Q: A tryptophan sits on a strand in the middle of this site, with a phenylalanine two residues along. The target is a TNase-like domain-containing protein from Nitrospirales, and the binder is a 66-residue minibinder.

The target sequence is: MHKVAWIFMLTIVSVGLEAYGSVSDADFTRQTAHVVWVFDGDTIVVTLPGKSGNYEANLMAVDAAGWGEDGGSCYALEAAEFLRSLIFDKDIVITWDSADKIDRRGRLLVYAEIDGKDVNADVIRRGNAWVPRKYPADKKAEYIEIERVARESKIGLWETCPERYLKHRPPM

The starting binder is: MNFKQFNVEQVLDMTDEEFEEFISMFIDHFGEDNGLSEEDKKKLFKFHKKLWKKYKKEYEEEKKKK

The predicted pose of the binder on its target:
């Protein structure tokens, strides 16, 4: 069984690395997704029930500590490992915002839940991300309050990162 | 459209070259969105290869316990 699975896996990988699945309006329902990879603190690769291919998804209203243009990578590894610890190789429930459900690059914009808990909120609460102010999101006000508490309590990135790495940090 | 689906076992069993191709698609998209230099992209490659080797090792050790 394991040998057959590994051989089949290798064959599949070599052909389709550049193909992503497509979605339509009917696909934006509350559903289970399986997390195949965690790219960084707010970006994951998932599978969806009944669909072929892999889908890149971003946590809606979450801007994780990451690899910034200002030459900074502060807390990026920590943010990615935190999200991995919560959801890697697990089923999550995804729901959708009333605003955009896909960004310009075809990435899904999702609210993620695991074991009844809001993953997007937990990432922010533990100081791994902030809330972008520019774009609308249904849970934005809730998440900004969570971020404020994390920032004022100096949790995670708010303790560790000097201001030069936080150029795009949210307004105070 | 031809779509390939990878589960975690398939990702962890990739060769180094296959994994680099797999992850490079996300790094290129991320880099364009964030204006990353080639040096920053190299850091991301190293980061993901390190994670991948770690997860692969943990996965193999979990199999040995069974």
């Amino acid at each position: 069984m394991h040998k057959v699975a590994w051989i089949f896996m290798l064959t599949i990988v070599s052909v389709g690395l550049e193909a992503y699945g497509s979605v339509s309006d009917a696909d934006f329902t509350r559903q289970t997704a399986h997390v195949v990879w965690v790219f960084d603190g707010d970006t994951i690769v998932v599978t969806l029930p009944g669909k072929s291919g892999n889908y890149e998804a971003n946590l809606m209203a979450v801007d994780a500590a990451g690899w910034g243009e200002d030459g900074g990578s502060c807390y990026a590894l920590e943010a990615a490992e935190f999200l991995r610890s919560l959801i890697f190789d697990k089923d999550i429930v995804i729901t959708w915002d009333s605003a955009d459900k896909i960004d310009r690059r075809g990435r899904l914009l999702v609210y993620a839940e695991i074991d009844g808990k809001d993953v997007n909120a937990d990432v922010i609460r533990r100081g791994n991300a902030w809330v972008p102010r520019k774009y609308p999101a249904d849970k934005k006000a809730e998440y900004i309050e969570i971020e404020r508490v994390a920032r004022e309590s100096k949790i995670g990135l708010w303790e560790t990162c000097p201001e030069r790495y936080l150029k795009h940090r949210p307004p105070m | 459209m031809n779509f390939k689906q990878f589960n975690v076992e398939q990702v962890l069993d990739m060769t180094d070259e296959e994994f680099e191709e797999f992850i490079s698609m996300f790094i290129d998209h991320f880099g364009e969105d964030n204006g990353l230099s080639e040096e920053d992209k190299k850091k991301l490659f190293k980061f993901h290869k390190k994670l991948w080797k770690k997860y692969k090792k943990e996965y193999e050790e979990e199999k040995k316990k069974k």

How do they meet?

A: The binder's three helices gather around that tryptophan, target Trp37, and the second and third also cover target Phe39 and Trp67. None of these binders has been made or assayed, so all structures and outcomes are computed. Each design builds on the template, meaning the best design so far, and replaces it only if predicted binding improves.

Q: What does valine in place of Phe6 do?

A: Predicted binding is about the same. This residue in the binder's opening loop hydrogen-bonds to target Asn54 through its backbone, which valine also does.

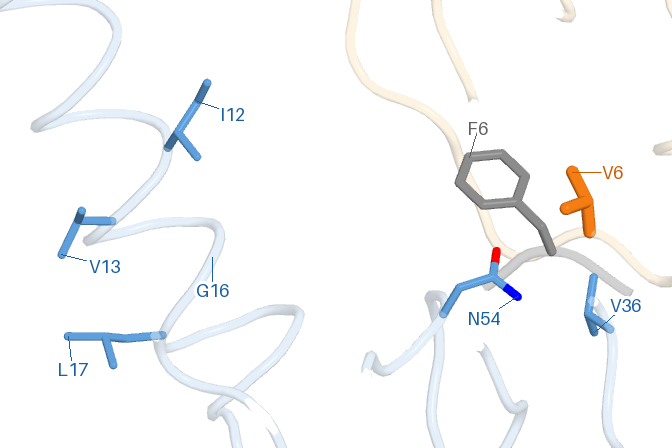
Valine (orange) in place of Phe6 (gray), with target residues in blue, including Val36 and Asn54. Only one of the repeated predictions is pictured each time, with dashes for its possible hydrogen bonds; the text follows the consensus of the predictions, so the two can differ.

Q: What about isoleucine in place of Glu21, tryptophan in place of Phe30 and valine in place of His48?

A: The design is predicted to bind far worse. In the template's second helix, Glu21 has no lasting target contact, while Phe30 rests on target Phe39 and Trp67. His48, in the third helix, hydrogen-bonds to target Trp37 and the backbone of Phe39. The new binder cannot be placed reliably, and no single substitution can be blamed.

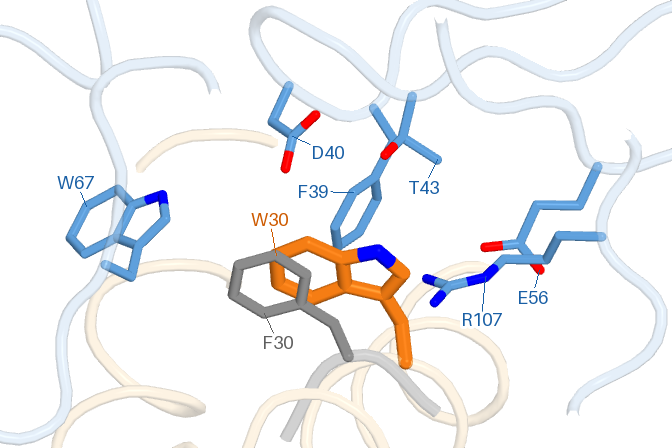
Tryptophan in place of Phe30, overlaid on the template's pose near target Phe39 and Trp67.

Q: And proline in place of Lys4?

A: Predicted binding hardly changes. Either loop residue only grazes the target, around Asn54, though the binder shifts and its Phe30 leaves target Trp67.

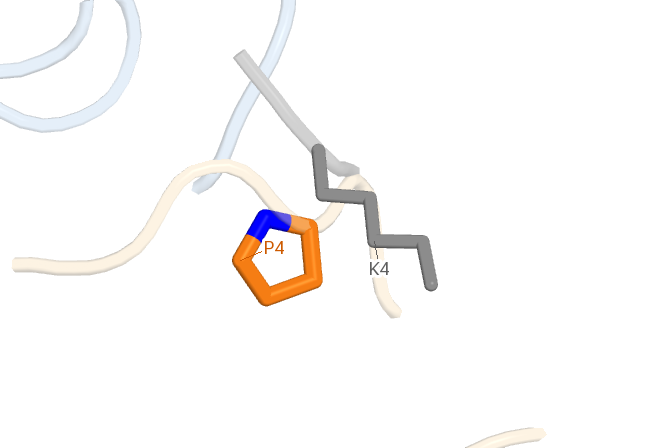
Proline in place of Lys4, with no target residue near enough to show.

Q: What comes of phenylalanine in place of Leu51?

A: It is predicted to improve binding. Leucine, in the third helix, only brushes target Glu81, whereas phenylalanine lies against target Trp37, Arg84 and Phe88 as the binder resettles. The larger, flat ring probably fills space that leucine leaves open. Phe51 enters the template.

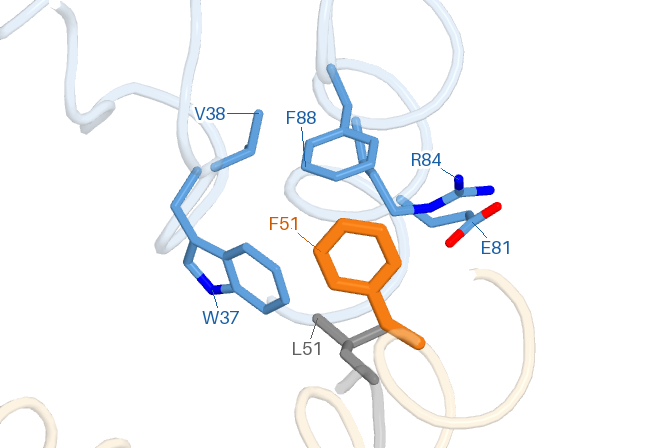
Phenylalanine in place of Leu51, among target Trp37, Glu81, Arg84 and Phe88.

Q: How about threonine in place of Gln5, tryptophan in place of Phe26 and isoleucine in place of Leu44?

A: Predicted binding stays level. Threonine adds a hydrogen bond to the backbone of target Gly53, and tryptophan extends the second helix's reach from target Phe39 to Val45 and Glu56. Isoleucine keeps leucine's contacts with target Phe39 and Trp67. Some packing is lost elsewhere, which may offset the gains.

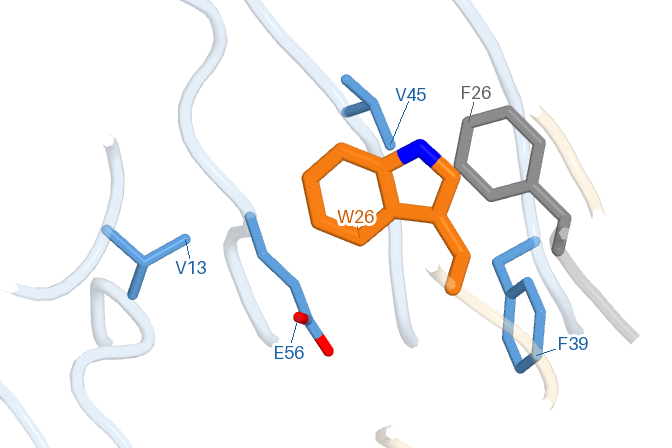
Tryptophan in place of Phe26, beside target Phe39, Val45 and Glu56.

Q: What happens with glutamate in place of Gln5, leucine in place of His48 and leucine in place of Phe51?

A: Predicted binding is far weaker, and no dependable arrangement emerges. Leucine cannot make the side-chain hydrogen bonds of His48, the Phe51 ring is gone, and the loop beside target Gly53 gains a charge. This design cannot separate those effects.

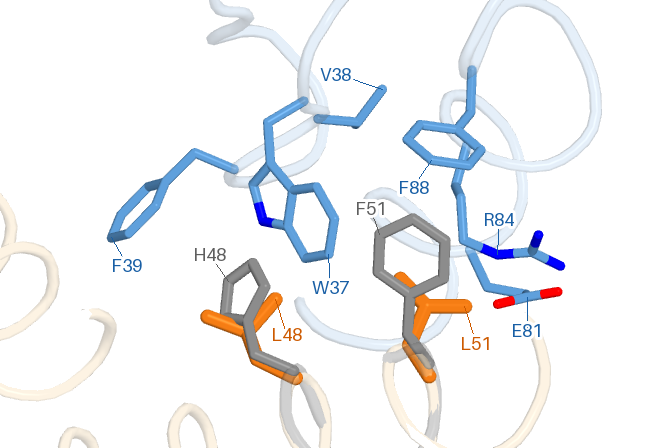
Leucines in place of His48 and Phe51, overlaid on the template's pose near target Trp37, Phe39 and Phe88.

Q: And histidine in place of Phe3, leucine in place of Asp33 and alanine in place of Leu36?

A: The design is predicted to bind about as well as the template. Binder position 3 stays peripheral, leucine trades a salt bridge to target Arg105 for a backbone hydrogen bond, and alanine scarcely reaches target Trp67. The binder shifts, and new hydrogen bonds from its Gln5 to the target backbone may compensate.

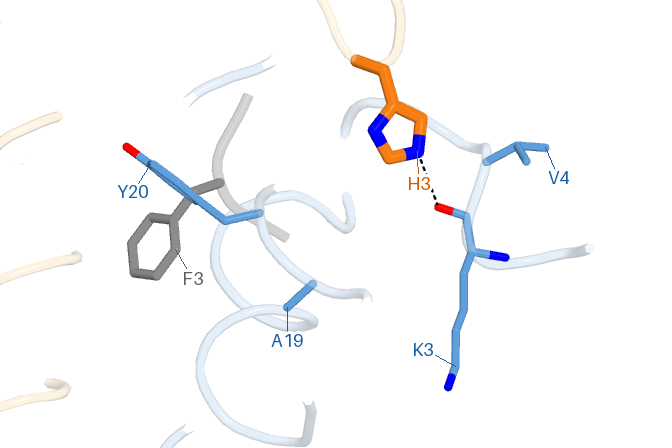
Histidine in place of Phe3, near target Ala19 and Tyr20.

Q: What does serine in place of Phe6 do?

A: It is predicted to impair binding greatly. In this template, Phe6 sits against target Val36 and Asn54 besides making its backbone hydrogen bond. Serine holds none of these contacts, and the binder moves. Since valine is tolerated in the starting design, a nonpolar side chain may be what seats this loop.

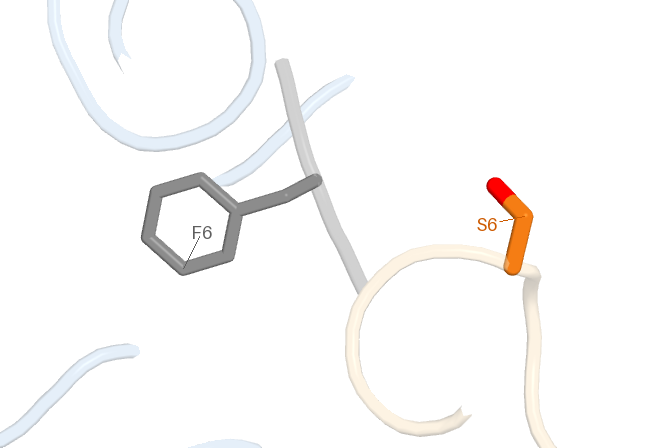
Serine in place of Phe6, with no target residue close enough to draw.

Q: What about isoleucine in place of Met1, leucine in place of Phe30 and lysine in place of Phe51?

A: Predicted binding is weaker. Lysine forms a salt bridge with target Glu81 and still meets Arg84, but loses the ring's contacts with target Trp37 and Phe88. Binder position 30 moves from target Phe39 to Trp67, while position 1 stays unengaged. Losing either aromatic ring could be responsible.

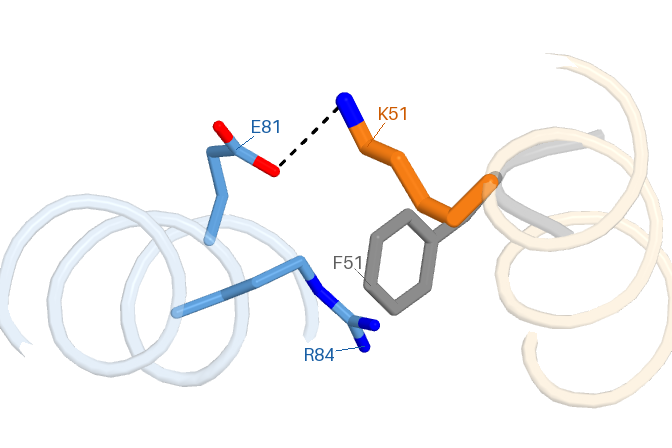
Lysine in place of Phe51, beside target Glu81 and Arg84.

Q: And asparagine in place of Phe6?

A: The design is predicted to bind worse. The binder shifts, and this position lets go of target Val36 and Asn54. The penalty is smaller than with serine, but again suggests that a polar side chain suits this spot poorly.

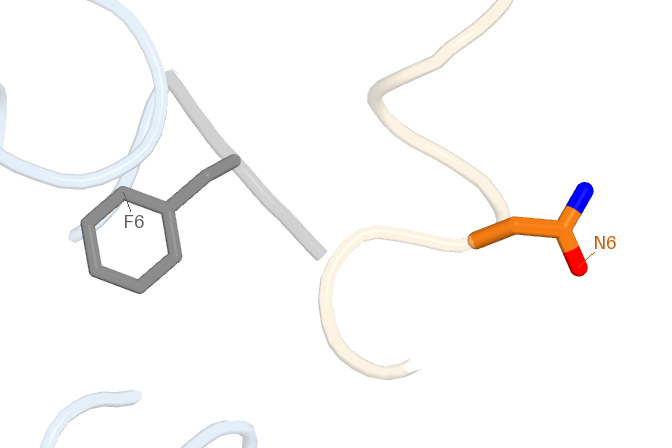
Asparagine in place of Phe6, with no target residue within drawing range.

Q: How does methionine in place of His48 fare?

A: Predicted binding is far weaker, with no trustworthy placement of the binder. Histidine both nestles against target Trp37 and Phe39 and hydrogen-bonds to them. Methionine offers bulk without the ring's nitrogens, so the loss probably reflects those bonds or the ring's shape. That also fits both combined designs lacking His48.

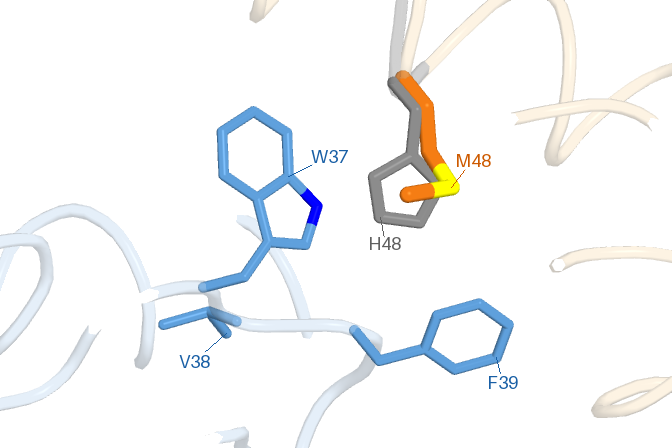
Methionine in place of His48, overlaid on the template's pose beside target Trp37, Val38 and Phe39.

Q: What about glutamine in place of Lys4?

A: It makes little difference to predicted binding. Like lysine, glutamine only skims target Asn54, and its added touch on target Val15 is just as light.

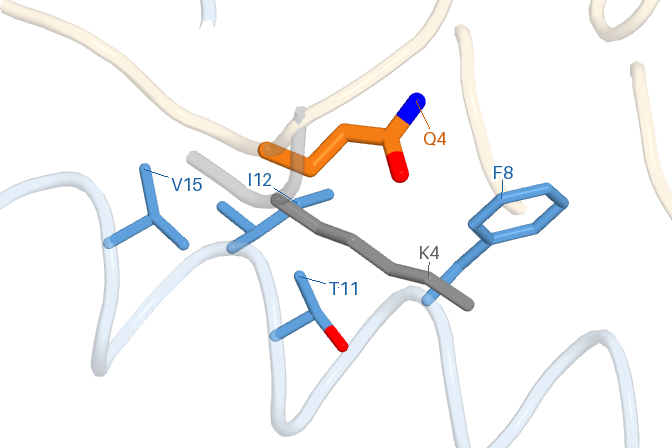
Glutamine in place of Lys4, near target Ile12 and Val15.

Q: And isoleucine in place of Val11?

A: Predicted binding holds steady. Both branched side chains reach target Trp37 from the first helix, so the extra carbon seems to add little.

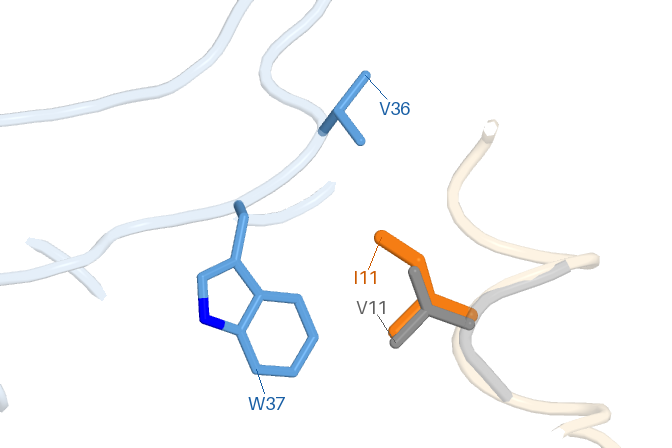
Isoleucine in place of Val11, beside target Val36 and Trp37.

Q: What does isoleucine in place of Leu36 do?

A: The design is predicted to bind much as before. Either isomer gives target Trp67 a nonpolar partner in the loop between the binder's second and third helices.

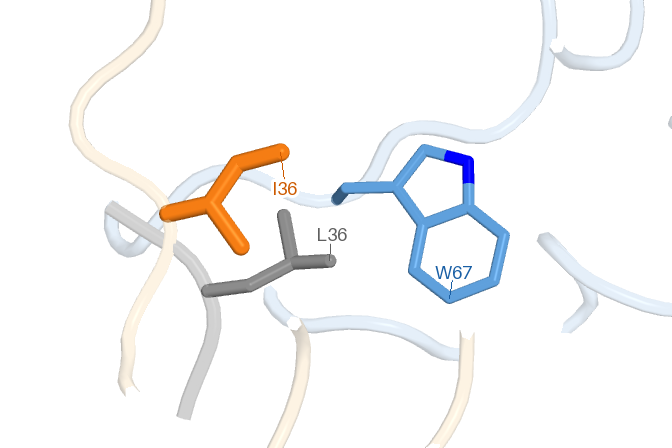
Isoleucine in place of Leu36, next to target Trp67.

Q: How about serine in place of the binder's Asp40?

A: Predicted binding is essentially unchanged. This third-helix position exchanges contact with target Trp67 for a hydrogen bond to the backbone of target Gly68, apparently an even trade.

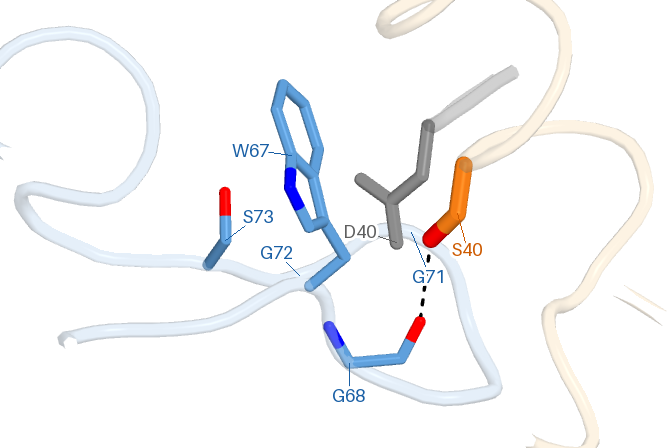
Serine in place of binder Asp40, near target Trp67 and Gly68.

Q: And glutamate in place of Gln5, by itself?

A: Predicted binding is stronger. Both residues lie against target Gly53, and neighbouring binder Phe6 gains contact with target Val45. No salt bridge appears, so the contacts leave the gain largely unexplained. Glu5 joins the template.

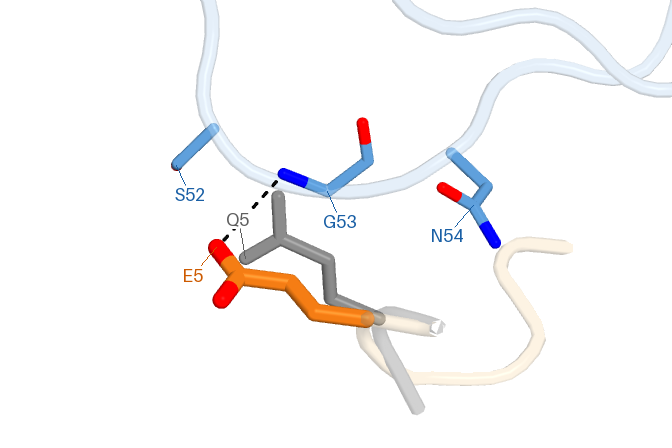
Glutamate in place of Gln5, beside target Ser52, Gly53 and Asn54.

Q: What happens with arginine in place of Asn34, glutamate in place of binder Asp40 and aspartate in place of Phe47?

A: The design is predicted to bind better. Where asparagine has no stable partner, arginine reaches from the second helix to target Phe39, forms salt bridges with target Asp40 and Asp42, and hydrogen-bonds to target Thr43. Binder Asp47 keeps contact with target Leu77, gives up Ala80 and pairs with Arg84. Binder position 40 stays against target Trp67. Complementary charges plausibly explain the gain, though no substitution is isolated. All three are carried forward.

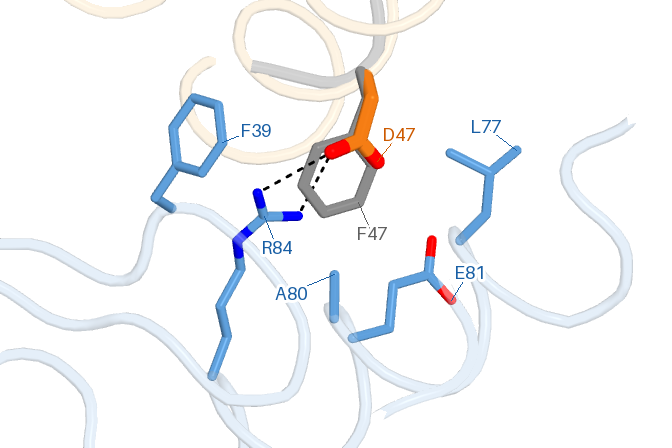
Aspartate in place of Phe47, near target Leu77, Ala80 and Arg84.

Q: What does proline in place of Lys4 do on this template?

A: Predicted binding is again about the same. Here Lys4 leans on target Tyr20 and shares a backbone hydrogen bond with target Asn54. Proline meets target Leu10 instead, and other new contacts near the target's amino terminus may balance the loss. Lys4 stays.

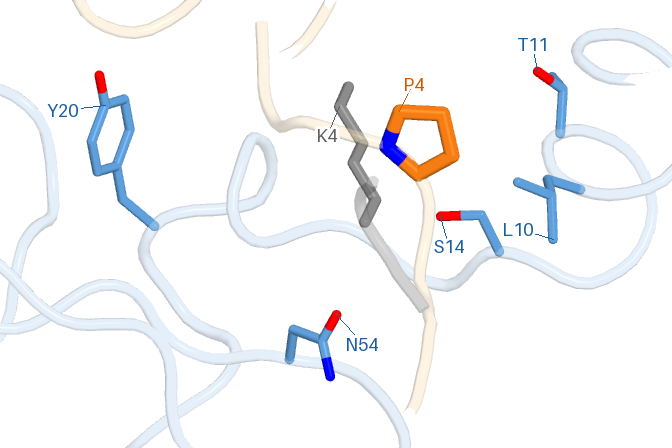
Proline in place of Lys4, near target Leu10, Tyr20 and Asn54.

Q: Which design is best overall?

A: The one carrying Glu5, Arg34, Glu40, Asp47 and Phe51. It is predicted to bind far better than the starting binder, and its interface is modelled with confidence.

Its sequence is: MNFKEFNVEQVLDMTDEEFEEFISMFIDHFGEDRGLSEEEKKKLFKDHKKFWKKYKKEYEEEKKKK

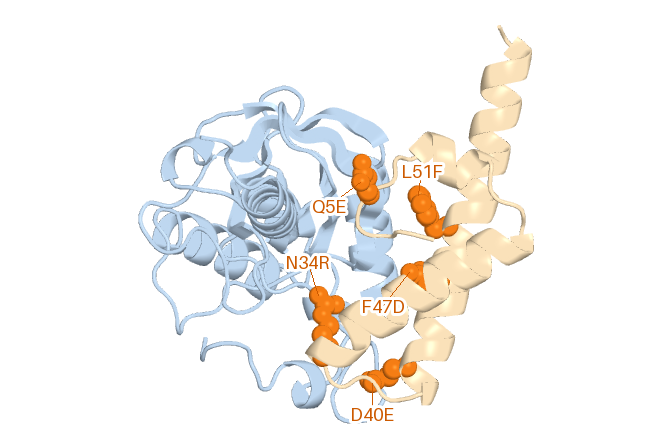
The final complex, with the target pale blue, the binder pale orange and the side chains that differ from the start as orange spheres.

Q: So what does this target want from a binder?

A: The predictions favor histidine at binder position 48, hydrogen-bonded to target Trp37 and the backbone of Phe39. Around it, binder Val11, Phe19, Ile23 and Trp52 give target Trp37 nonpolar cover, while binder Phe30 and Leu44 do the same for target Phe39. They also favor a nonpolar side chain at binder position 6 and an aromatic ring at 51, against target Arg84 and Phe88.

At the edges, they favor glutamate at binder position 5 and, as a set with binder Glu40, arginine at 34 facing target Asp40 and Asp42 and aspartate at 47 facing target Arg84. Binder positions 4, 11, 36 and 40 tolerate the substitutions tried. What the predictions argue against is a small polar residue at binder position 6 or a nonpolar replacement for His48.